Researcher: The target is a C-type cytochrome from a Bacteroidota bacterium, with this sequence: MQKKIKRSFALLTLSITPLLLGKVFTQQPDKVIPDKYTNLKNPLSTDAKNLAAGAKIYKKVCWTCHGDNGKGNGPGAREIKTPVADFNNPVVAGRTDGALFWWISYGGNDMQPYKDVLSKDEIWQIIIYIRKIQNK

The starting design is a 69-residue minibinder: LEFLERLAEGMPPRYRKPWRPFVRQLRIIIRAAERSAAGDEEARISEEELLDSLEFAFRRFRARLAKAR

Predicted starting complex, target first:
Amino acid sequence: MQKKIKRSFALLTLSITPLLLGKVFTQQPDKVIPDKYTNLKNPLSTDAKNLAAGAKIYKKVCWTCHGDNGKGNGPGAREIKTPVADFNNPVVAGRTDGALFWWISYGGNDMQPYKDVLSKDEIWQIIIYIRKIQNK
Amino acid sequence: LEFLERLAEGMPPRYRKPWRPFVRQLRIIIRAAERSAAGDEEARISEEELLDSLEFAFRRFRARLAKAR
Repeated sequence: MQKKIKRSFALLTLSITPLLLGKVFTQQPDKVIPDKYTNLKNPLSTDAKNLAAGAKIYKKVCWTCHGDNGKGNGPGAREIKTPVADFNNPVVAGRTDGALFWWISYGGNDMQPYKDVLSKDEIWQIIIYIRKIQNK
Repeated sequence: LEFLERLAEGMPPRYRKPWRPFVRQLRIIIRAAERSAAGDEEARISEEELLDSLEFAFRRFRARLAKAR
């Protein structure tokens, strides 16, 4: 770790859009999804094997918060301070597979990251199952 | 779970960081199991699924400890 955060110095500026510097307190998209993830396509085919694997992993690691129907009303959701995402919310449903892969890999808010405990294929299999919940 | 949460207060910092998320995950799983045992239709989980969830939580905790070196 480091403190090189000093580059942020406080010189941070203000407008966020294309300005790289407008950040210190101004920006708030500290959860900008890198383009390389947003543009990723799920390399796995949507077949019975991958769907079944995704369902099993979903029940094991996602279901307690997100629920059987993905509405964010899982039996453990009350233990989470931030609202658990509803997969059918238009914003969530409109994200690319690569964006979902990033969110699952790196986490955010109260969701823990999974990149160090699930393989890439397992994460893609979860996404296949999420799309089934969304009827896609 | 209160007992497990208090154990974190006596831990060296490097163990405390992975401990608190682990205990939270256990609480989430236990609450789901309690609701399932009470017949909550939205909380149905089989014994095998519950054990899988617990095993995953322990495996994640161990992985985080290994990275804390």

Where do they meet?

Modeller: Binder helix 2 lies across target T64, C65, P75 and G76, with arginines pairing with target E79 and D110. The following loop reaches target W63. Helix 3 passes target K59 and K60 and sets its F56 against target V61, Y114, V117 and L118. All the structures and binding effects here come from computation rather than measurement.

Researcher: What about R to E at position 35? That helix 2 arginine rests on target P75 and hydrogen-bonds to its backbone.

Modeller: Predicted binding is about the same, so the starting design remains the incumbent, the best so far on which each candidate is built. Glutamate keeps the proline contact without the hydrogen bond, suggesting that bond contributes little.

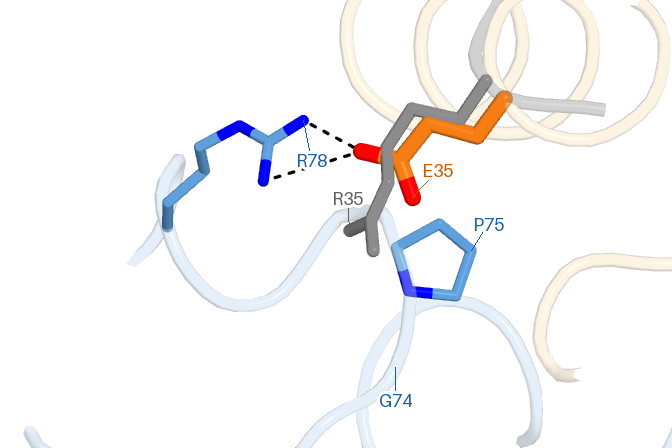
R to E at position 35 near target P75 and R78, with the old side chain gray, the new one orange and target residues blue. The close-ups each come from a single predicted structure, whose polar contacts are dashed; the description keeps to bonds found in a majority of the models.

Researcher: And R to W at position 35, putting a ring beside that proline?

Modeller: The score is level, and the incumbent stays. Tryptophan touches target P75 and R78 but loses the backbone bond. The extra surface apparently brings no net benefit.

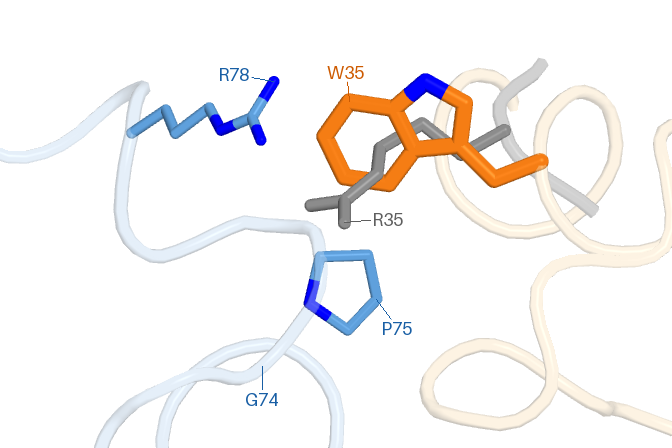
R to W at position 35, beside target G74, P75 and R78.

Researcher: Take I to V at position 28 with I to M at position 45. Binder I28 meets target T64, C65, G76 and E79, while I45, in the loop, meets target W63.

Modeller: This pair is predicted to boost binding and becomes the incumbent. Valine keeps those neighbors and adds target I80, and methionine stays on W63. A smaller branched residue may seat helix 2 better, or flexible methionine may suit the ring, but neither swap is isolated.

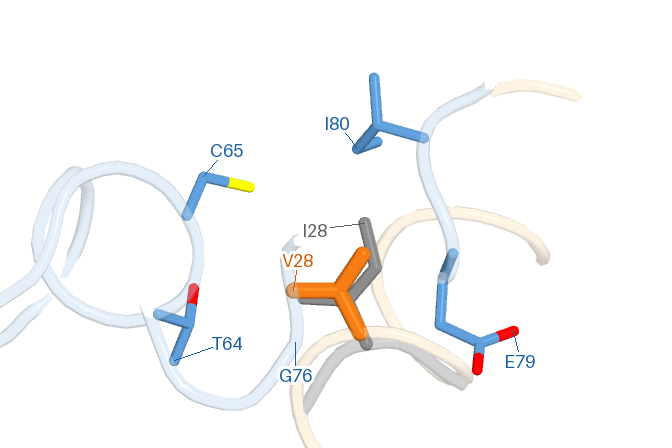
I to V at position 28, among target T64, C65, G76, E79 and I80.

Researcher: Binder P21 now touches target Q112. What does P to E at position 21 do?

Modeller: The candidate is predicted to bind more tightly, and the swap is kept. Glutamate still touches Q112, while binder R64 loses its hydrogen bond there, so the contacts don't explain the gain. Replacing proline might ease the geometry of helix 2.

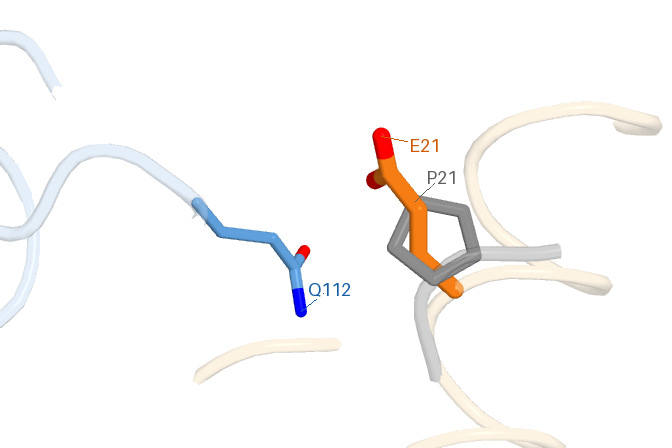
P to E at position 21, next to target Q112.

Researcher: In helix 3, binder D52 lies against target K60. How does D to S at position 52 fare?

Modeller: It is inferior by the score, so aspartate stays. Serine still touches the lysine, but probably gives up a useful attraction between opposite charges.

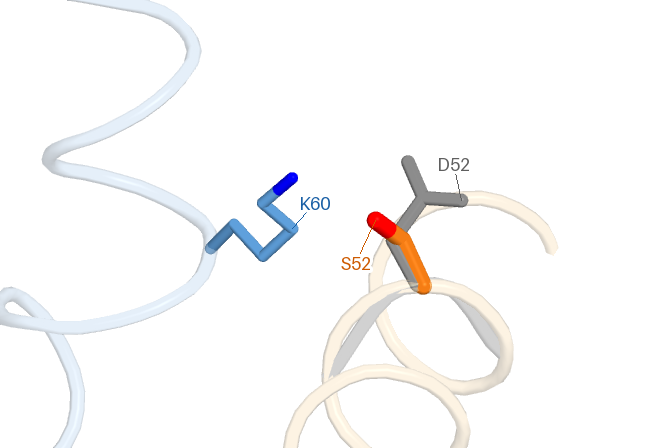
D to S at position 52 by target K60, with the old binder laid onto the new pose.

Researcher: Consider D to Y at position 52 with S to A at position 53. Both old residues meet target K60, the serine by a hydrogen bond to its backbone.

Modeller: Together they are predicted to diminish binding greatly and are dropped. No reliable bound arrangement emerges, so new contacts can't be read. Lost charge, added bulk or the missing hydroxyl could each contribute.

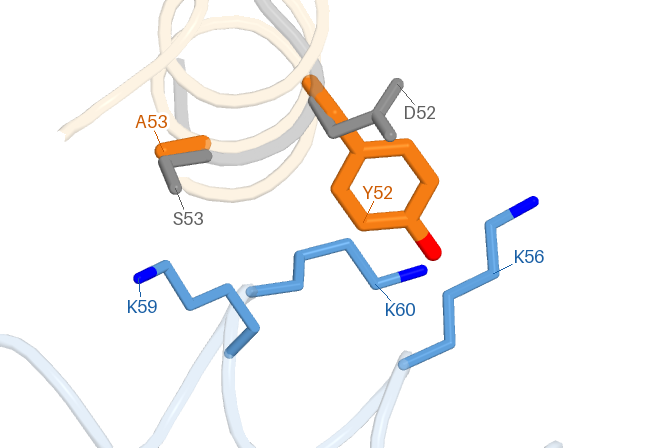
D to Y at position 52 and S to A at position 53, laid onto the earlier design's pose near target K56, K59 and K60.

Researcher: What if that serine alone changes, S to K at position 53?

Modeller: That is superior by the score and gives a new incumbent. Lysine hydrogen-bonds to the backbone of target K59 instead of K60 and lies against target W63. Its length probably lets it cover the ring while presenting a donor, although binder R44 and E49 lose contacts with K59.

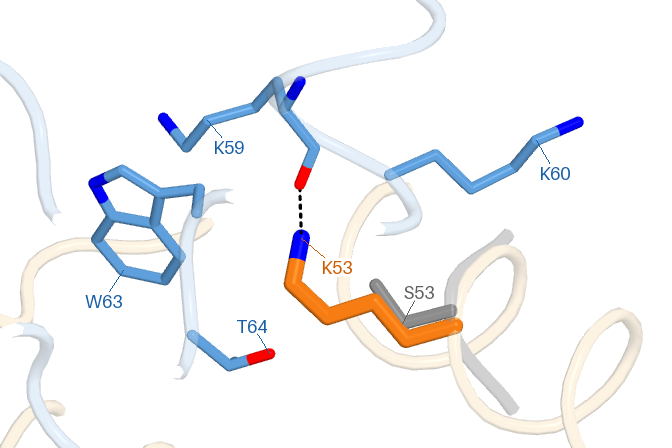
S to K at position 53, with target K59, K60, W63 and T64.

Researcher: How about R to I at position 27 with A to N at position 32? The arginine forms a salt bridge with target E79, and the alanine sits on target P75.

Modeller: This candidate is predicted to bind far more weakly and is set aside. Isoleucine touches E79 without pairing with its charge, and asparagine meets target T64 as well as P75. The lost bridge or crowding at position 32 could be responsible.

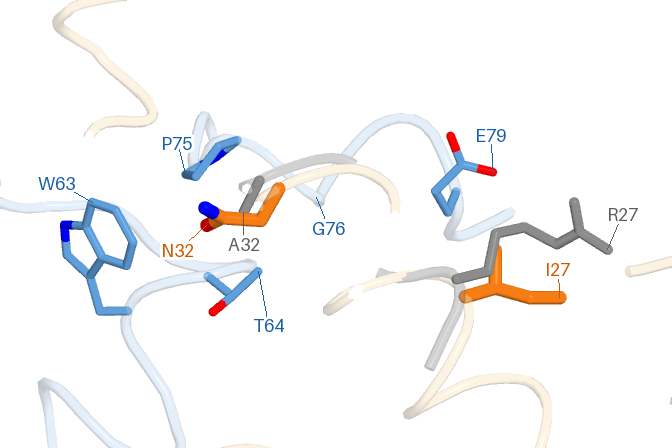
A to N at position 32 and R to I at position 27, near target T64, P75 and E79.

Researcher: Next is E to S at position 21 with R to Y at position 59. Binder E21 touches target Q112 and bonds to it through its own backbone, while binder R59 sits near the like charge of target K60.

Modeller: The pair is far inferior by the score, and the incumbent holds. The binder's placement is too uncertain to show why. Removing an apparent repulsion is evidently not enough in this combination.

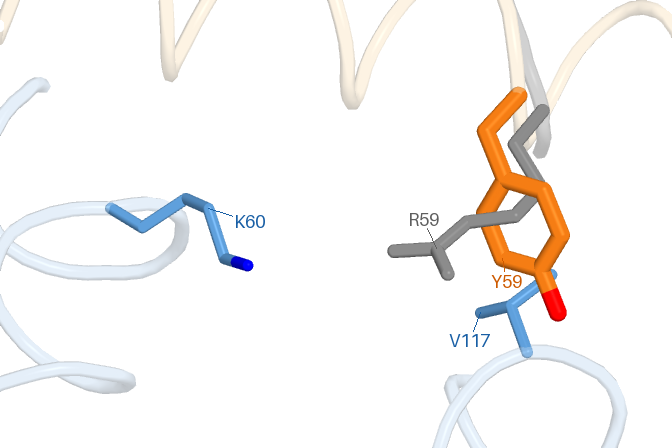
R to Y at position 59, with target K60 and V117.

Researcher: And E to N at position 42 with R to V at position 60? The loop glutamate only grazes target W63 and P75. The arginine lies across target Q112, Y114 and V117, hydrogen-bonding to the tyrosine.

Modeller: These swaps are predicted to boost binding, and both carry forward. Asparagine remains peripheral, and valine keeps Q112 and V117. Binder Q25 replaces E21 against Q112, and binder R64 meets target P113. A compact hydrophobic residue may suit this patch, though valine's share isn't separable.

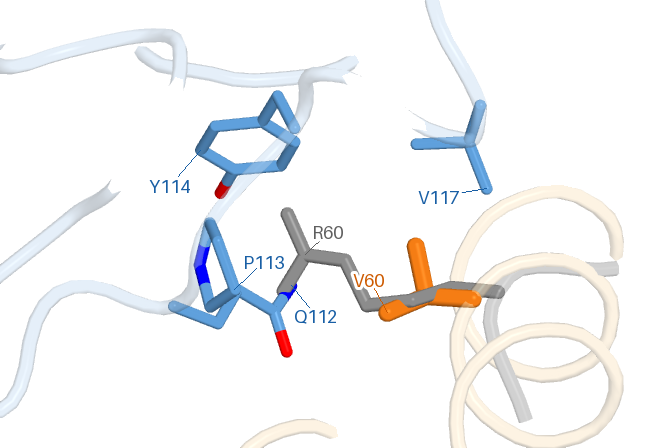
R to V at position 60, facing target Q112, P113, Y114 and V117.

Researcher: Binder F3, in helix 1, has no consistent target contact. What happens with F to E at position 3?

Modeller: It is predicted to diminish binding, so phenylalanine stays. Glutamate makes no consistent contact either, leaving the interface without an explanation. Perhaps the ring supports the binder's own fold.

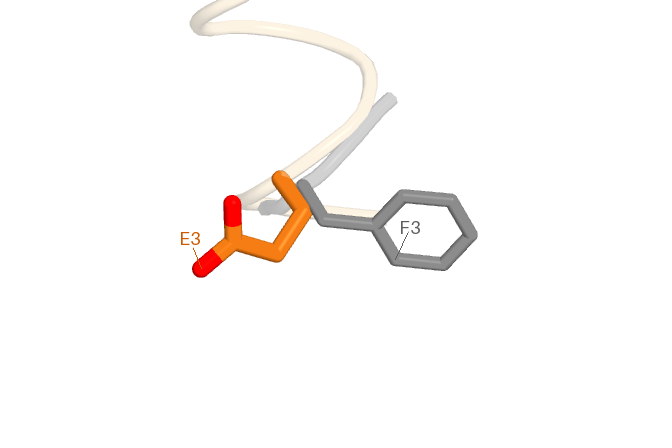
F to E at position 3, with no target residue close enough to draw.

Researcher: Take R to Y at position 24 with A to V at position 43. The arginine touches target I80 and holds target D110 by a salt bridge and a backbone hydrogen bond. The loop alanine touches target P75.

Modeller: By the score this is far inferior, and neither swap is kept. Tyrosine only brushes I80 and D110, valine adds target W63, and binder D52 leaves target K60. Either larger shape, the ring or the branch, might disturb the fit.

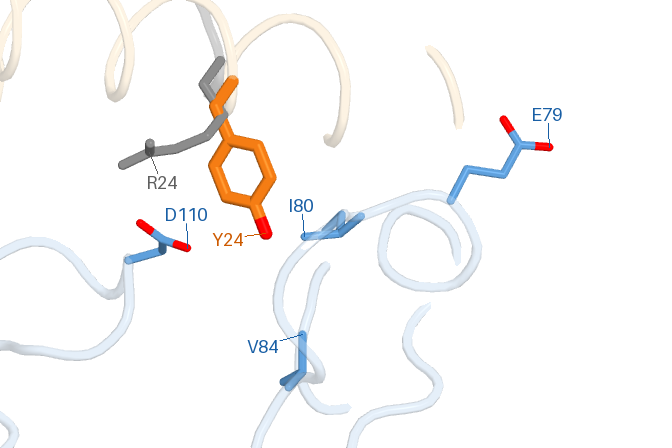
R to Y at position 24, near target E79, I80, V84 and D110.

Researcher: Suppose R to Y at position 24 comes instead with A to S at position 32, another alanine on target P75.

Modeller: That candidate is predicted to bind more weakly and is also dropped. Tyrosine touches target E79 and I80 and bonds to the E79 backbone, while serine bonds to the backbone of target G76. However, binder V28 loses target C65 and I80, so the new bonds may come at the expense of packing.

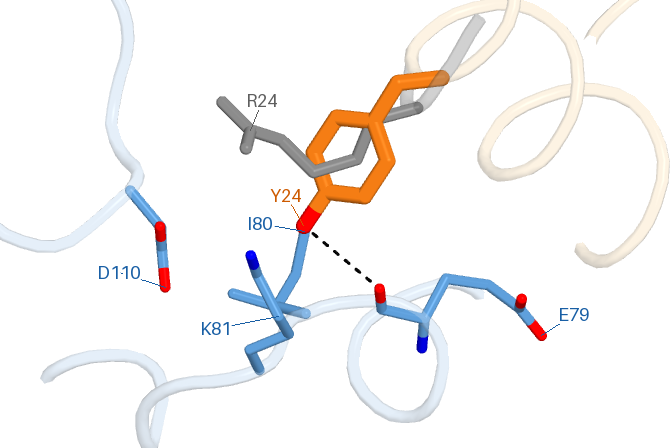
R to Y at position 24, near target E79, I80, K81 and D110.

Researcher: What of V to R at position 28 with A to M at position 43? The valine nestles among target T64, C65, G76, E79 and I80, and the alanine is on target P75.

Modeller: They are predicted to diminish binding sharply, leaving the incumbent in place. Arginine retains only E79 and I80, methionine stays on P75, and binder R24 loses its packing and backbone bond. Arginine probably fits valine's niche poorly, though methionine may share the blame.

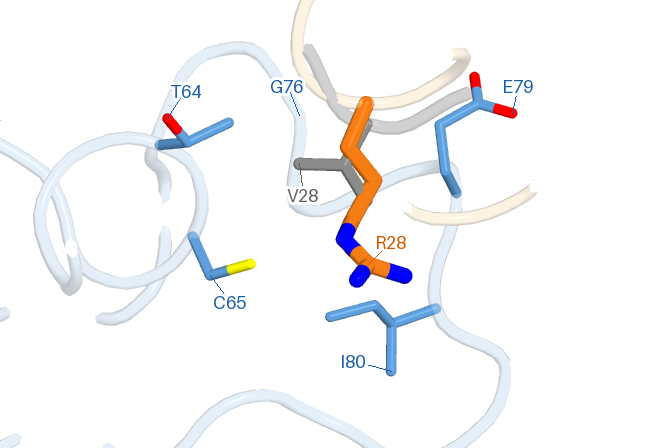
V to R at position 28, among target T64, C65, G76, E79 and I80.

Researcher: Late in helix 3, binder R64 leans on target P113. Does R to Q at position 64 matter?

Modeller: Predicted binding hardly moves, and arginine stays. Glutamine only skims the proline, which suggests that contact is dispensable.

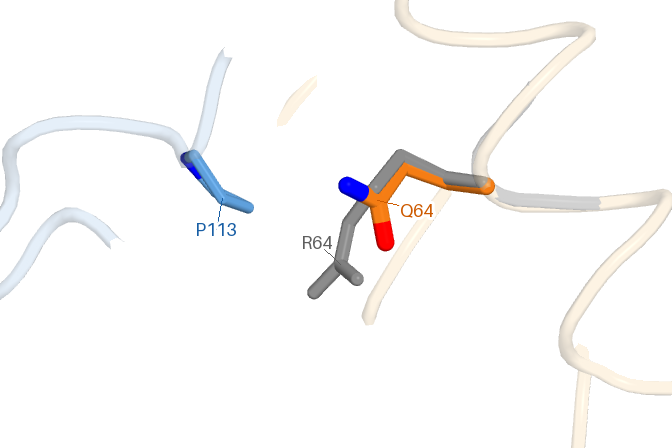
R to Q at position 64, beside target P113.

Researcher: And K to S at position 53? The lysine now touches target K60 and W63 and bonds to the backbone of target K59.

Modeller: The reversion is predicted to bind more weakly, so lysine remains. Serine bonds to the K60 backbone again but misses W63, and binder E49 loses its salt bridge with K59. This supports the idea that reach matters here.

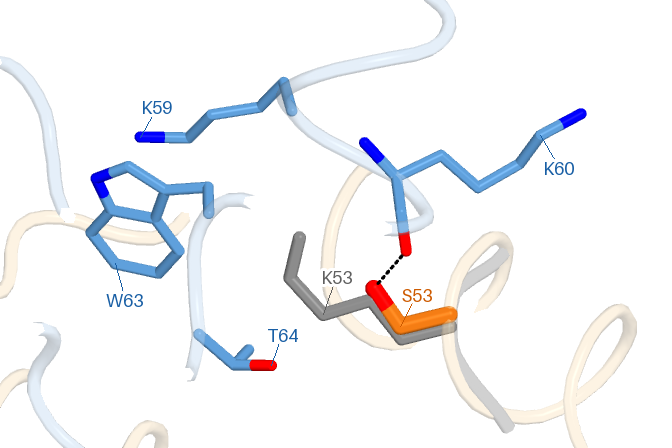
K to S at position 53, with target K59, K60, W63 and T64.

Researcher: How does R to M at position 24 do, given the arginine's contacts with target I80 and D110?

Modeller: It roughly ties with the incumbent, which is retained. Methionine keeps I80 and gives up D110, while binder V60 gains target Y114. The salt bridge thus seems replaceable, and its loss alone is unlikely to explain the tyrosine candidates.

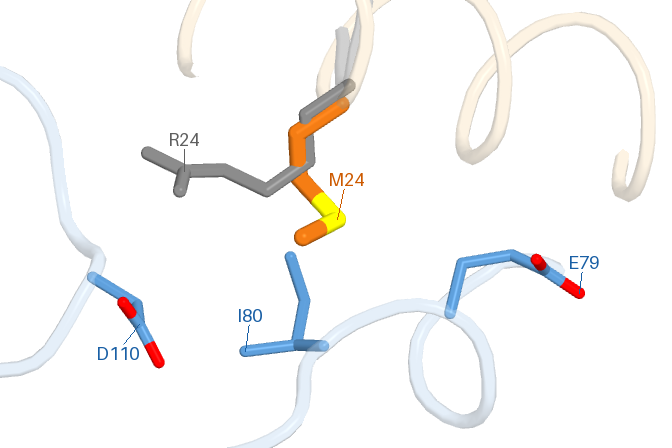
R to M at position 24, near target E79, I80 and D110.

Researcher: Consider R to S at position 59 with V to H at position 60. The arginine is near target K60, and the valine touches target Q112 and V117.

Modeller: The score is essentially unchanged, so neither is adopted. Serine grazes V117. Histidine touches Q112, V117 and target Y114, and hydrogen-bonds to Q112 and the backbone of target P113. The cost of burying polar groups may offset those bonds, or the swaps may cancel.

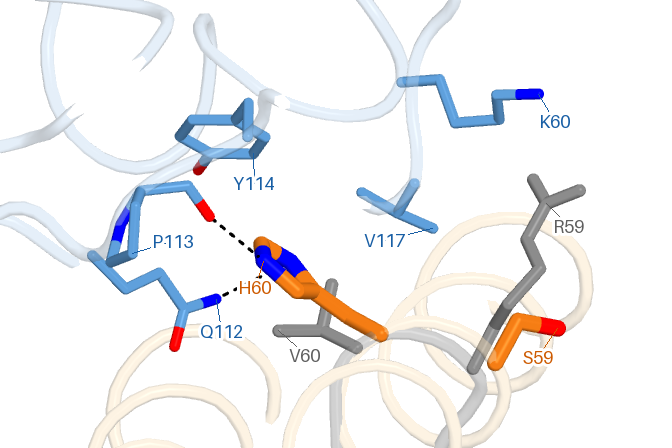
V to H at position 60 and R to S at position 59, with target K60, Q112, P113, Y114 and V117.

Researcher: What about R to L at position 35, where arginine still rests on target P75?

Modeller: Binding is predicted to stay similar, and the incumbent stands. Leucine keeps the proline contact, though binder R31 loses its salt bridge with target E79. Every residue tried here touches P75, which may explain the tolerance.

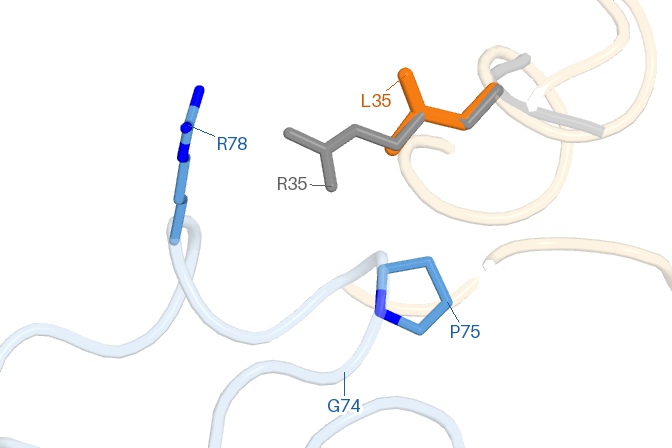
R to L at position 35, beside target G74, P75 and R78.

Researcher: Which design is best overall?

Modeller: The incumbent, with E21, V28, N42, M45, K53 and V60, is far superior to the start by the score, and its interface is confidently predicted: LEFLERLAEGMPPRYRKPWREFVRQLRVIIRAAERSAAGDENARMSEEELLDKLEFAFRVFRARLAKAR

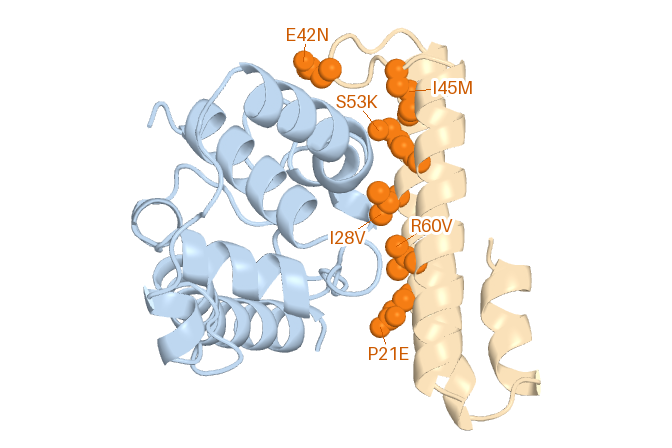
The whole final complex, with the target pale blue, the binder pale orange and side chains that differ from the start as orange spheres.

Researcher: So what does this target want from a binder?

Modeller: The predictions favor a compact hydrophobic residue at binder position 28 against target T64, C65 and I80, an acid at 52 beside target K60, and lysine at 53 reaching target W63 and the K59 backbone. Glutamate is preferred to proline at 21, while M45, N42 and V60, like V28, are supported only in pairs. Binder F56 covers the hydrophobic patch around target Y114, and R27 and R31 pair with target E79, though none of these is varied alone.

Binder positions 35 and 64 look tolerant, and 24 accepts arginine or methionine against target I80. The predictions argue against serine at 52 or 53 and glutamate at 3. With less certainty, because the swaps come paired, they also disfavor tyrosine at 24, arginine at 28 and enlarging the alanines at 32 and 43.